The site on alpha-hemoglobin-stabilizing protein posed a mixed chemical problem: a binder had to cover aromatic and aliphatic side chains on helices while accommodating scattered charges and an adjoining, partly polar loop.

Target sequence: MALIQTNKDLISKGIKEFNILLNQQVFSDPAISEEAMVTVVNDWVSFYINYYKKQLSGEQDEQDKALQEFRQELNTLSASFLDKYRNFLKSS

Starting antibody Fv: VH: QVQLQQWGAGLLKPSETLSLTCAVYGGSFSGFYLSWIRQPPGKGLEWIGEITHSRSTNYNPSLKSRVTMSVDTSKNQFSLKVSSVTAADTAVYFCARLTLSPANGFVWGKGTTVTVSS VL: QSVLTQPPSASGTPGQRVSISCSGSSSNIGRNAVWWYQQLPGTAPKLLIFFNKLQPSGVPDRFSGSKSGTSASLAISGLRSEDEADYYCAARDSRNGAWVFGTGTKVTVL

Computed backbone of the complex, before any changes:
């Protein structure tokens, strides 16, 4: 059971917000390579990690564990988003 | 490090066509939205429109009938034309570049003052 | 035409907290991220906040953003004389993809 509910709540909020950000993206320019989009998405992940990292509390091990879970979830969402972008490039 | 430099005629008469050009130094066009934003004296910012490297355009609906943007990829330049100007088009005109990475936001040129008189 | 509504002015003394509201609609702030720009007198705008609350590198932590529903807020804590500037919110509108800027707020440091 997660004993630091504040960290769990923060990470859950961050994951939801990141997913909303991804769903708001509209693909319109096929000249933007998949590689360029990967760079952009990784940049987004880094800013979200940095923002929420500053708000975590408790022992360092607990914070590190929360960040690892956060990063894993953001990477999963990013992979799904990049699959959508790849499909956009194929149909363009 | 990326810099935008803009130029064009600053004094126009009513009914003339405003024409401005912006050059991008220290970077390329690919992966970016190339924009024009204006600011009337003492007033707020108004987005005019954007063009991509592939020449896809999107214009402010209230200006769309008078606005044309273009890009010259060989020179890293993009341009704005606003036809049939009136005194209401008097403003500082900024070119700007927006990356897909939102952390940079718009990177702005220094602005060009355009005055429409008489 | 669409515009995001901001108070025309806000003021405080050094060290105080100033908040600026930004009111929009379901098609802009309700569905899209909010950006905040600082415009010092005689200069082009500079990005302060993106994605509602994230800060680009080099922006002090005393600038913070939030969003709820169709409204957003910028807060400046520890107000300093160099914060005297105009501040604009911005968001895309989902109906046409256009950018919409706020009406602007002049912050005065007393």
């Amino acid at each position: 059971m997660a004993l630091i509910q504040t960290n769990k709540d923060l990470i859950s909020k961050g994951i939801k917000e990141f997913n909303i950000l991804l769903n708001q993206q509209v693909f319109s320019d096929p000249a933007i390579s998949e590689e360029a989009m990967v760079t952009v998405v990784n940049d987004w992940v880094s800013f979200y990690i940095n923002y929420y990292k500053k708000q975590l509390s408790g022992e360092q091990d607990e914070q590190d564990k929360a960040l690892q879970e956060f990063r894993q979830e953001l990477n999963t969402l990013s992979a799904s988003f990049l699959d959508k972008y790849r499909n956009f490039l194929k149909s363009s | 490090q990326v810099q935008l430099q803009q130029w064009g005629a600053g004094l126009l008469k009513p009914s003339e066509t405003l024409s401005l050009t912006c050059a991008v130094y220290g970077g390329s066009f690919s992966g970016f939205y190339l924009s024009w934003i204006r600011q009337p004296p003492g007033k707020g910012l108004e987005w005019i429109g954007e063009i991509t490297h592939s020449r896809s355009t999107n214009y402010n609906p209230s200006l769309k009938s008078r606005v044309t943007m273009s890009v010259d990829t060989s020179k890293n330049q993009f341009s704005l034309k606003v036809s049939s100007v009136t005194a209401a088009d008097t403003a500082v005109y900024f070119c700007a570049r927006l990356t897909l990475s939102p952390a940079n936001g718009f990177v702005w040129g220094k602005g060009t003052t355009v005055t429409v008189s008489s | 035409q669409s515009v995001l509504t901001q108070p025309p002015s806000a003021s405080g003394t050094p060290g105080q907290r100033v908040s600026i509201s930004c009111s929009g609609s379901s098609s802009n702030i309700g569905r899209n991220a909010v950006w905040w720009y600082q415009q010092l007198p005689g200069t082009a705008p500079k990005l302060l906040i993106f994605f509602n609350k994230l800060q680009p590198s080099g922006v002090p932590d005393r600038f913070s953003g939030s969003k709820s529903g169709t409204s957003a807020s910028l807060a400046i804590s520890g107000l300093r004389s160099e914060d005297e500037a105009d501040y604009y919110c911005a968001a895309r509108d989902s109906r046409n993809g256009a950018w919409v800027f706020g009406t602007g707020t002049k912050v005065t440091v007393l």

All structures and outcomes described here were computational predictions, untested by experiment. Residues are numbered sequentially along each chain; those marked VH or VL belong to the binder, and the rest to the target.

The first step put phenylalanine in place of VL Leu54, in CDR-L2, and was predicted to improve binding. Both side chains lay against Phe47, Tyr48 and Tyr51, but a ring probably fitted this aromatic cluster more fully. The binder shifted, bringing VH Pro102 against Asp43 and Phe47 while VH Ala103 left Phe47. The swap entered the running best.

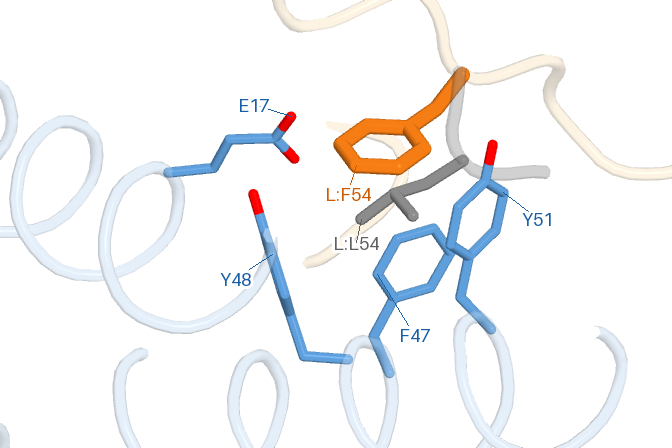
Phenylalanine (orange) in place of VL Leu54 (gray), with target residues Glu17, Phe47, Tyr48 and Tyr51 in blue. These views use one predicted model apiece and draw its polar contacts as dashes; a bond that most other predictions lack is treated as absent in the text.

Tyrosine in place of VH Asn104, together with valine in place of VL Asn32, came out far behind in the prediction. The CDR-H3 asparagine had rested against Trp44, whereas tyrosine found no stable partner, and VL Phe50 also lost contact with Trp44. In CDR-L1, valine only grazed Gln24, as its predecessor had.

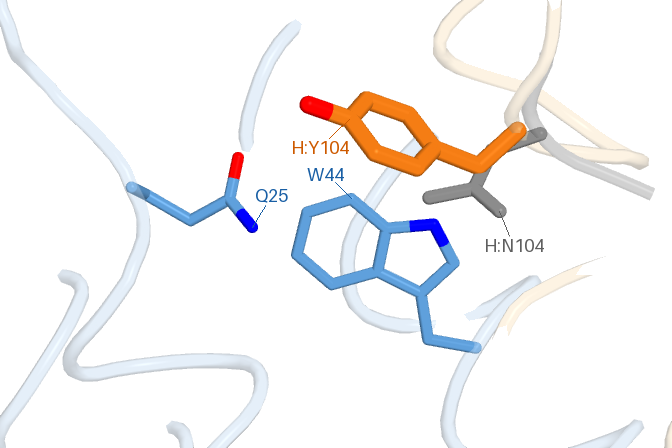
Tyrosine in place of VH Asn104, with Gln25 and Trp44.

Alone, valine in place of VL Asn32 left the prediction essentially unchanged and was not kept. The marginal contact with Gln24 persisted. This pointed to the tyrosine as the main liability in the preceding step, perhaps because it was too large for the space beside Trp44.

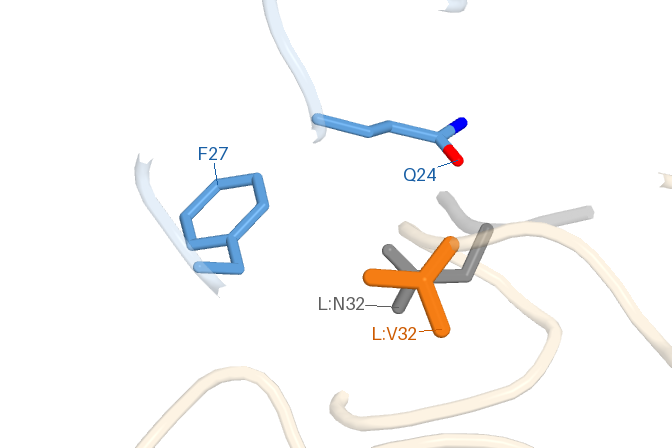
Valine in place of VL Asn32, with Gln24 and Phe27.

Tyrosines in place of both VH Pro102 and VH Asn104 were predicted to impair binding severely. Proline had nestled against Asp43, Trp44 and Phe47, but its replacement held no lasting contact, while VH Tyr104 met Phe47 instead of Trp44. The binder moved, and VH Ser101 took over the contacts of VH Leu100 with Val40 and Trp44, suggesting that CDR-H3 could not seat both rings in its former arrangement.

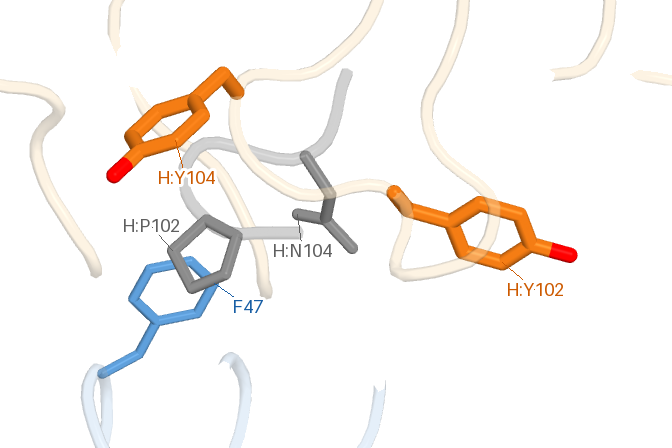
Tyrosines in place of VH Pro102 and VH Asn104, with Phe47 and the old binder overlaid on the new pose.

With lysine in place of VL Gly97, the design came out ahead in the prediction and became the running best. Glycine had offered the target no persistent contact from CDR-L3. Lysine formed a salt bridge with Asp29 in the target's loop, the likely source of the gain. VL Arg92 also settled against Gln25, although VH Leu100 lost Ile32.

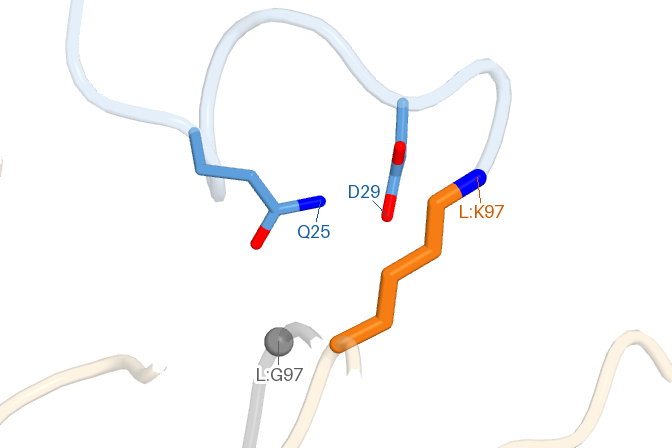
Lysine in place of VL Gly97, with Gln25 and Asp29.

Histidine in place of VH Phe106, combined with leucine in place of VL Asn32, fell behind in the prediction. Neither ring at VH position 106 engaged the target steadily. VL Asn32 had by now acquired a hydrogen bond to the Gln25 backbone, which a leucine side chain could not supply. The binder also shifted, separating VH Leu100 from Val40, and either swap could have been responsible.

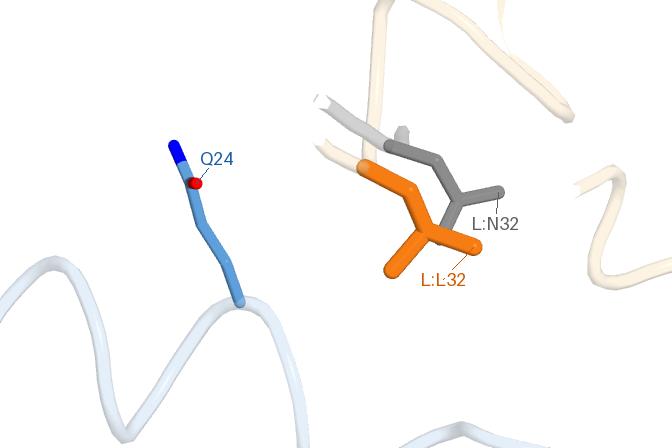
Leucine in place of VL Asn32, with Gln24 and the old binder overlaid on the new pose.

Two CDR-H1 swaps, valine in place of VH Phe32 and isoleucine in place of VH Tyr33, were together predicted to improve binding. Valine gave up a faint contact with Ile32, and isoleucine lay against Pro30 where tyrosine had covered Val26 and Ala31. VH Glu50 and VH Thr52 also reached Pro30, though the glutamate came near the like-charged Asp29. Smaller side chains may have let the target's loop fit more snugly. Both swaps were carried forward, their separate contributions unknown.

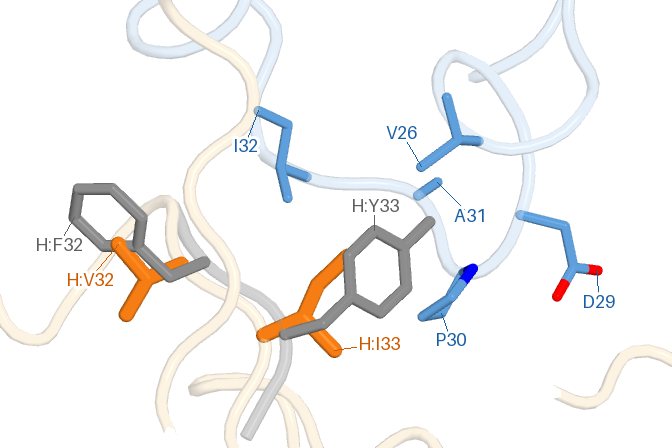
Valine in place of VH Phe32 and isoleucine in place of VH Tyr33, with Val26 and Asp29 through Ile32.

Histidine in place of VH Asn104 came out level with the running best and was not adopted. Asparagine now only brushed Trp44, whereas histidine pressed against both Trp44 and Val26. That gain may have been offset as VH Leu100 lost Val26 and VL Arg92 lost its salt bridge with Asp29.

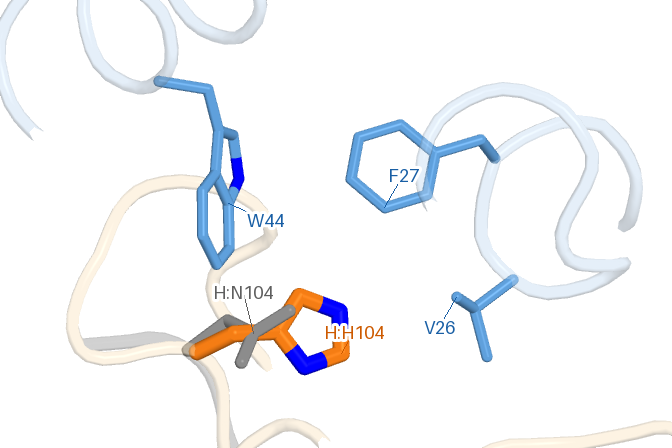
Histidine in place of VH Asn104, with Val26, Phe27 and Trp44.

Tryptophan in place of VH Asn104, paired with aspartate in place of VL Asn32, was predicted to impair binding greatly. The asparagines had lain beside Trp44 and the Gln25 backbone, respectively, but the variant could not be placed reliably. Excess bulk at VH position 104 would fit the tyrosine results, although the added charge could also have mattered.

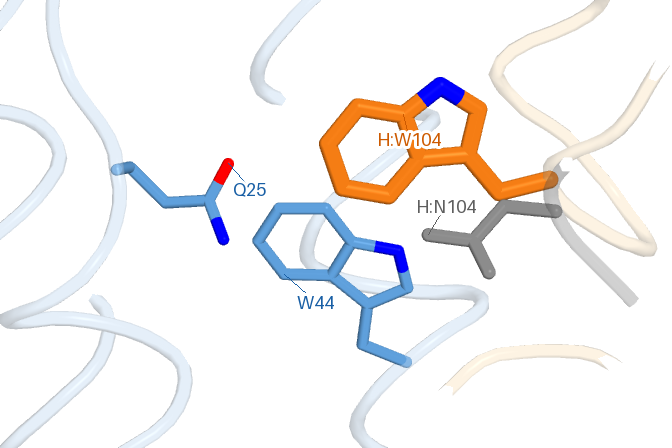
Tryptophan in place of VH Asn104, with Gln25 and Trp44.

Serine in place of VH Ala103 made no appreciable difference to the prediction, and alanine stayed. Neither residue held a steady contact from this CDR-H3 position, so the added hydroxyl presumably had nothing on the target to pair with.

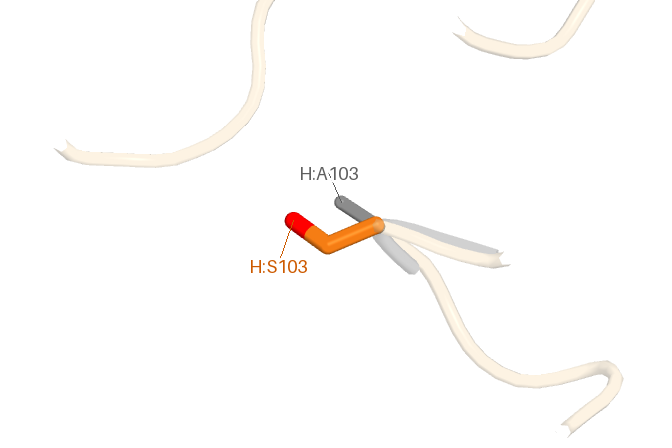
Serine in place of VH Ala103, with no target residue near enough to show.

A step with methionine in place of VH Leu100 and asparagine in place of VL Lys97 came out behind in the prediction. Methionine preserved leucine's contacts with Val26 and Val40 and its backbone hydrogen bond to Trp44, and added Ile32. Asparagine lost the salt bridge to Asp29, while VL Arg92 lost its own bridge and, like VL Ser94, a hydrogen bond to Gln25. Damage to this polar network seemed the likelier cause, though neither swap was tested alone.

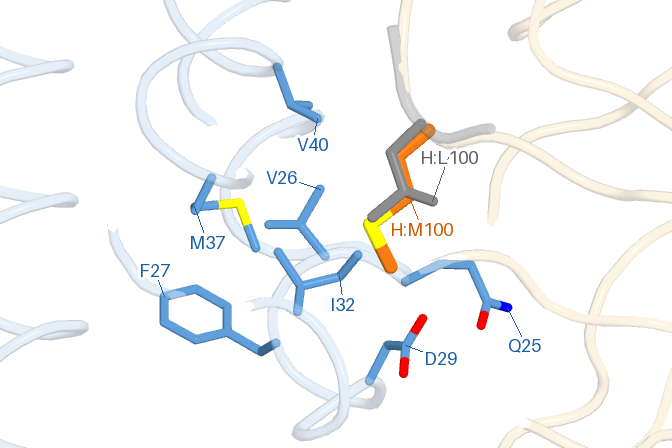
Methionine in place of VH Leu100, with target residues including Val26, Ile32 and Val40.

Predicted binding held steady with asparagine in place of VL Arg31, and the running best stood. Both residues merely skimmed Gln24, suggesting that the positive charge at this CDR-L1 position contributed little.

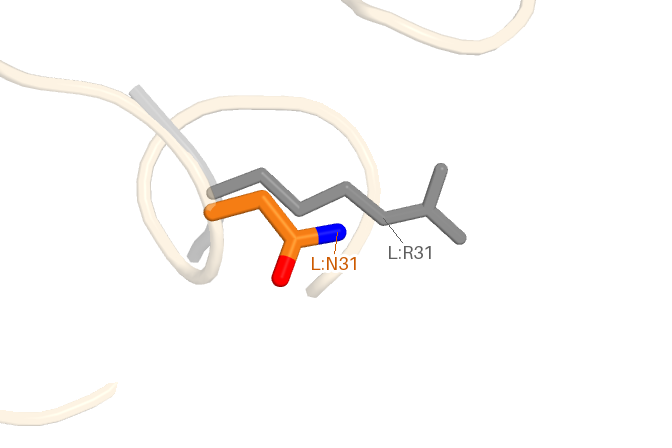
Asparagine in place of VL Arg31, with no target residue near enough to show.

Leucine in place of VL Asn32, this time with isoleucine in place of VL Trp99, came out about even, and neither was kept. Leucine traded the hydrogen bond to the Gln25 backbone for packing against Gln24, Gln25 and Ser28, while isoleucine lost tryptophan's contact with Val26. VL Ala33 gained a backbone hydrogen bond to Gln25, and Asp29 lost both its hydrogen bond with VH Asn58 and its unfavorable proximity to VH Glu50. Gains and losses apparently balanced.

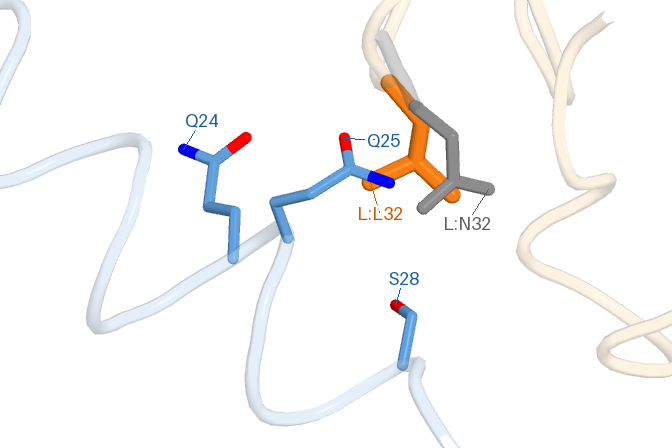
Leucine in place of VL Asn32, with Gln24, Gln25 and Ser28.

Aspartate in place of VH Ser101 put the design far behind in the prediction. Serine had sat against Asp43 and formed a hydrogen bond with it. No dependable arrangement emerged for the variant, but repulsion between neighboring carboxylates was a plausible explanation.

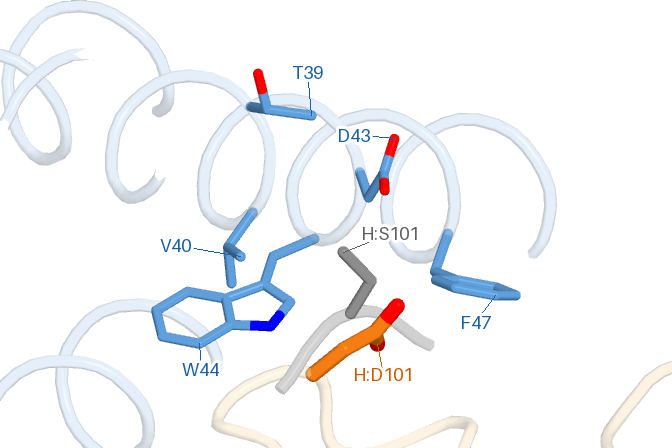
Aspartate in place of VH Ser101, with Thr39, Val40, Asp43, Trp44 and Phe47.

Tryptophan in place of VH Ser101, along with leucine in place of VL Lys97, was predicted to impair binding sharply. The swaps replaced the polar partners of Asp43 and Asp29 with largely hydrophobic side chains. The modelled complex was too uncertain to reveal new contacts, and the loss could not be assigned to either swap.

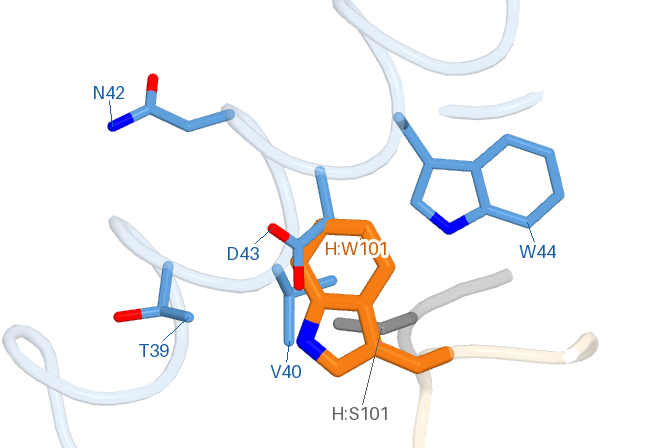
Tryptophan in place of VH Ser101, overlaid on the earlier pose, with Thr39, Val40, Asn42, Asp43 and Trp44.

The best design overall carried VH Val32, VH Ile33, VL Phe54 and VL Lys97, and came out far ahead of the start in the prediction, with a confidently modelled interface.

Final design: VH: QVQLQQWGAGLLKPSETLSLTCAVYGGSFSGVILSWIRQPPGKGLEWIGEITHSRSTNYNPSLKSRVTMSVDTSKNQFSLKVSSVTAADTAVYFCARLTLSPANGFVWGKGTTVTVSS VL: QSVLTQPPSASGTPGQRVSISCSGSSSNIGRNAVWWYQQLPGTAPKLLIFFNKFQPSGVPDRFSGSKSGTSASLAISGLRSEDEADYYCAARDSRNKAWVFGTGTKVTVL

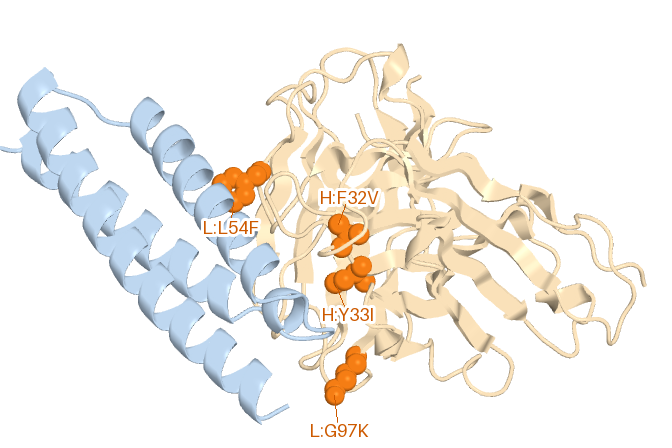
The final complex, with the target pale blue, the binder pale orange and side chains changed from the start as orange spheres.

On the target's helices, the predictions favored hydrophobic cover: an aromatic ring at VL position 54 against Phe47, Tyr48 and Tyr51, supported by VL Phe50 and VH Pro102 at Trp44 and Phe47, and an aliphatic chain at VH position 100 against Val40. They favored complementary partners for the aspartates, namely a small hydrogen-bond donor at VH position 101 for Asp43, and a positive charge at VL position 97 alongside VL Arg92 for Asp29. Near Pro30, they preferred a branched aliphatic pair at VH positions 32 and 33 to the aromatic pair. VH position 103 and VL position 31 tolerated the swaps tried, as VL position 32 did in some settings. The predictions argued against an acid facing Asp43, and against combinations that removed the aspartates' polar partners or put a side chain larger than histidine at VH position 104.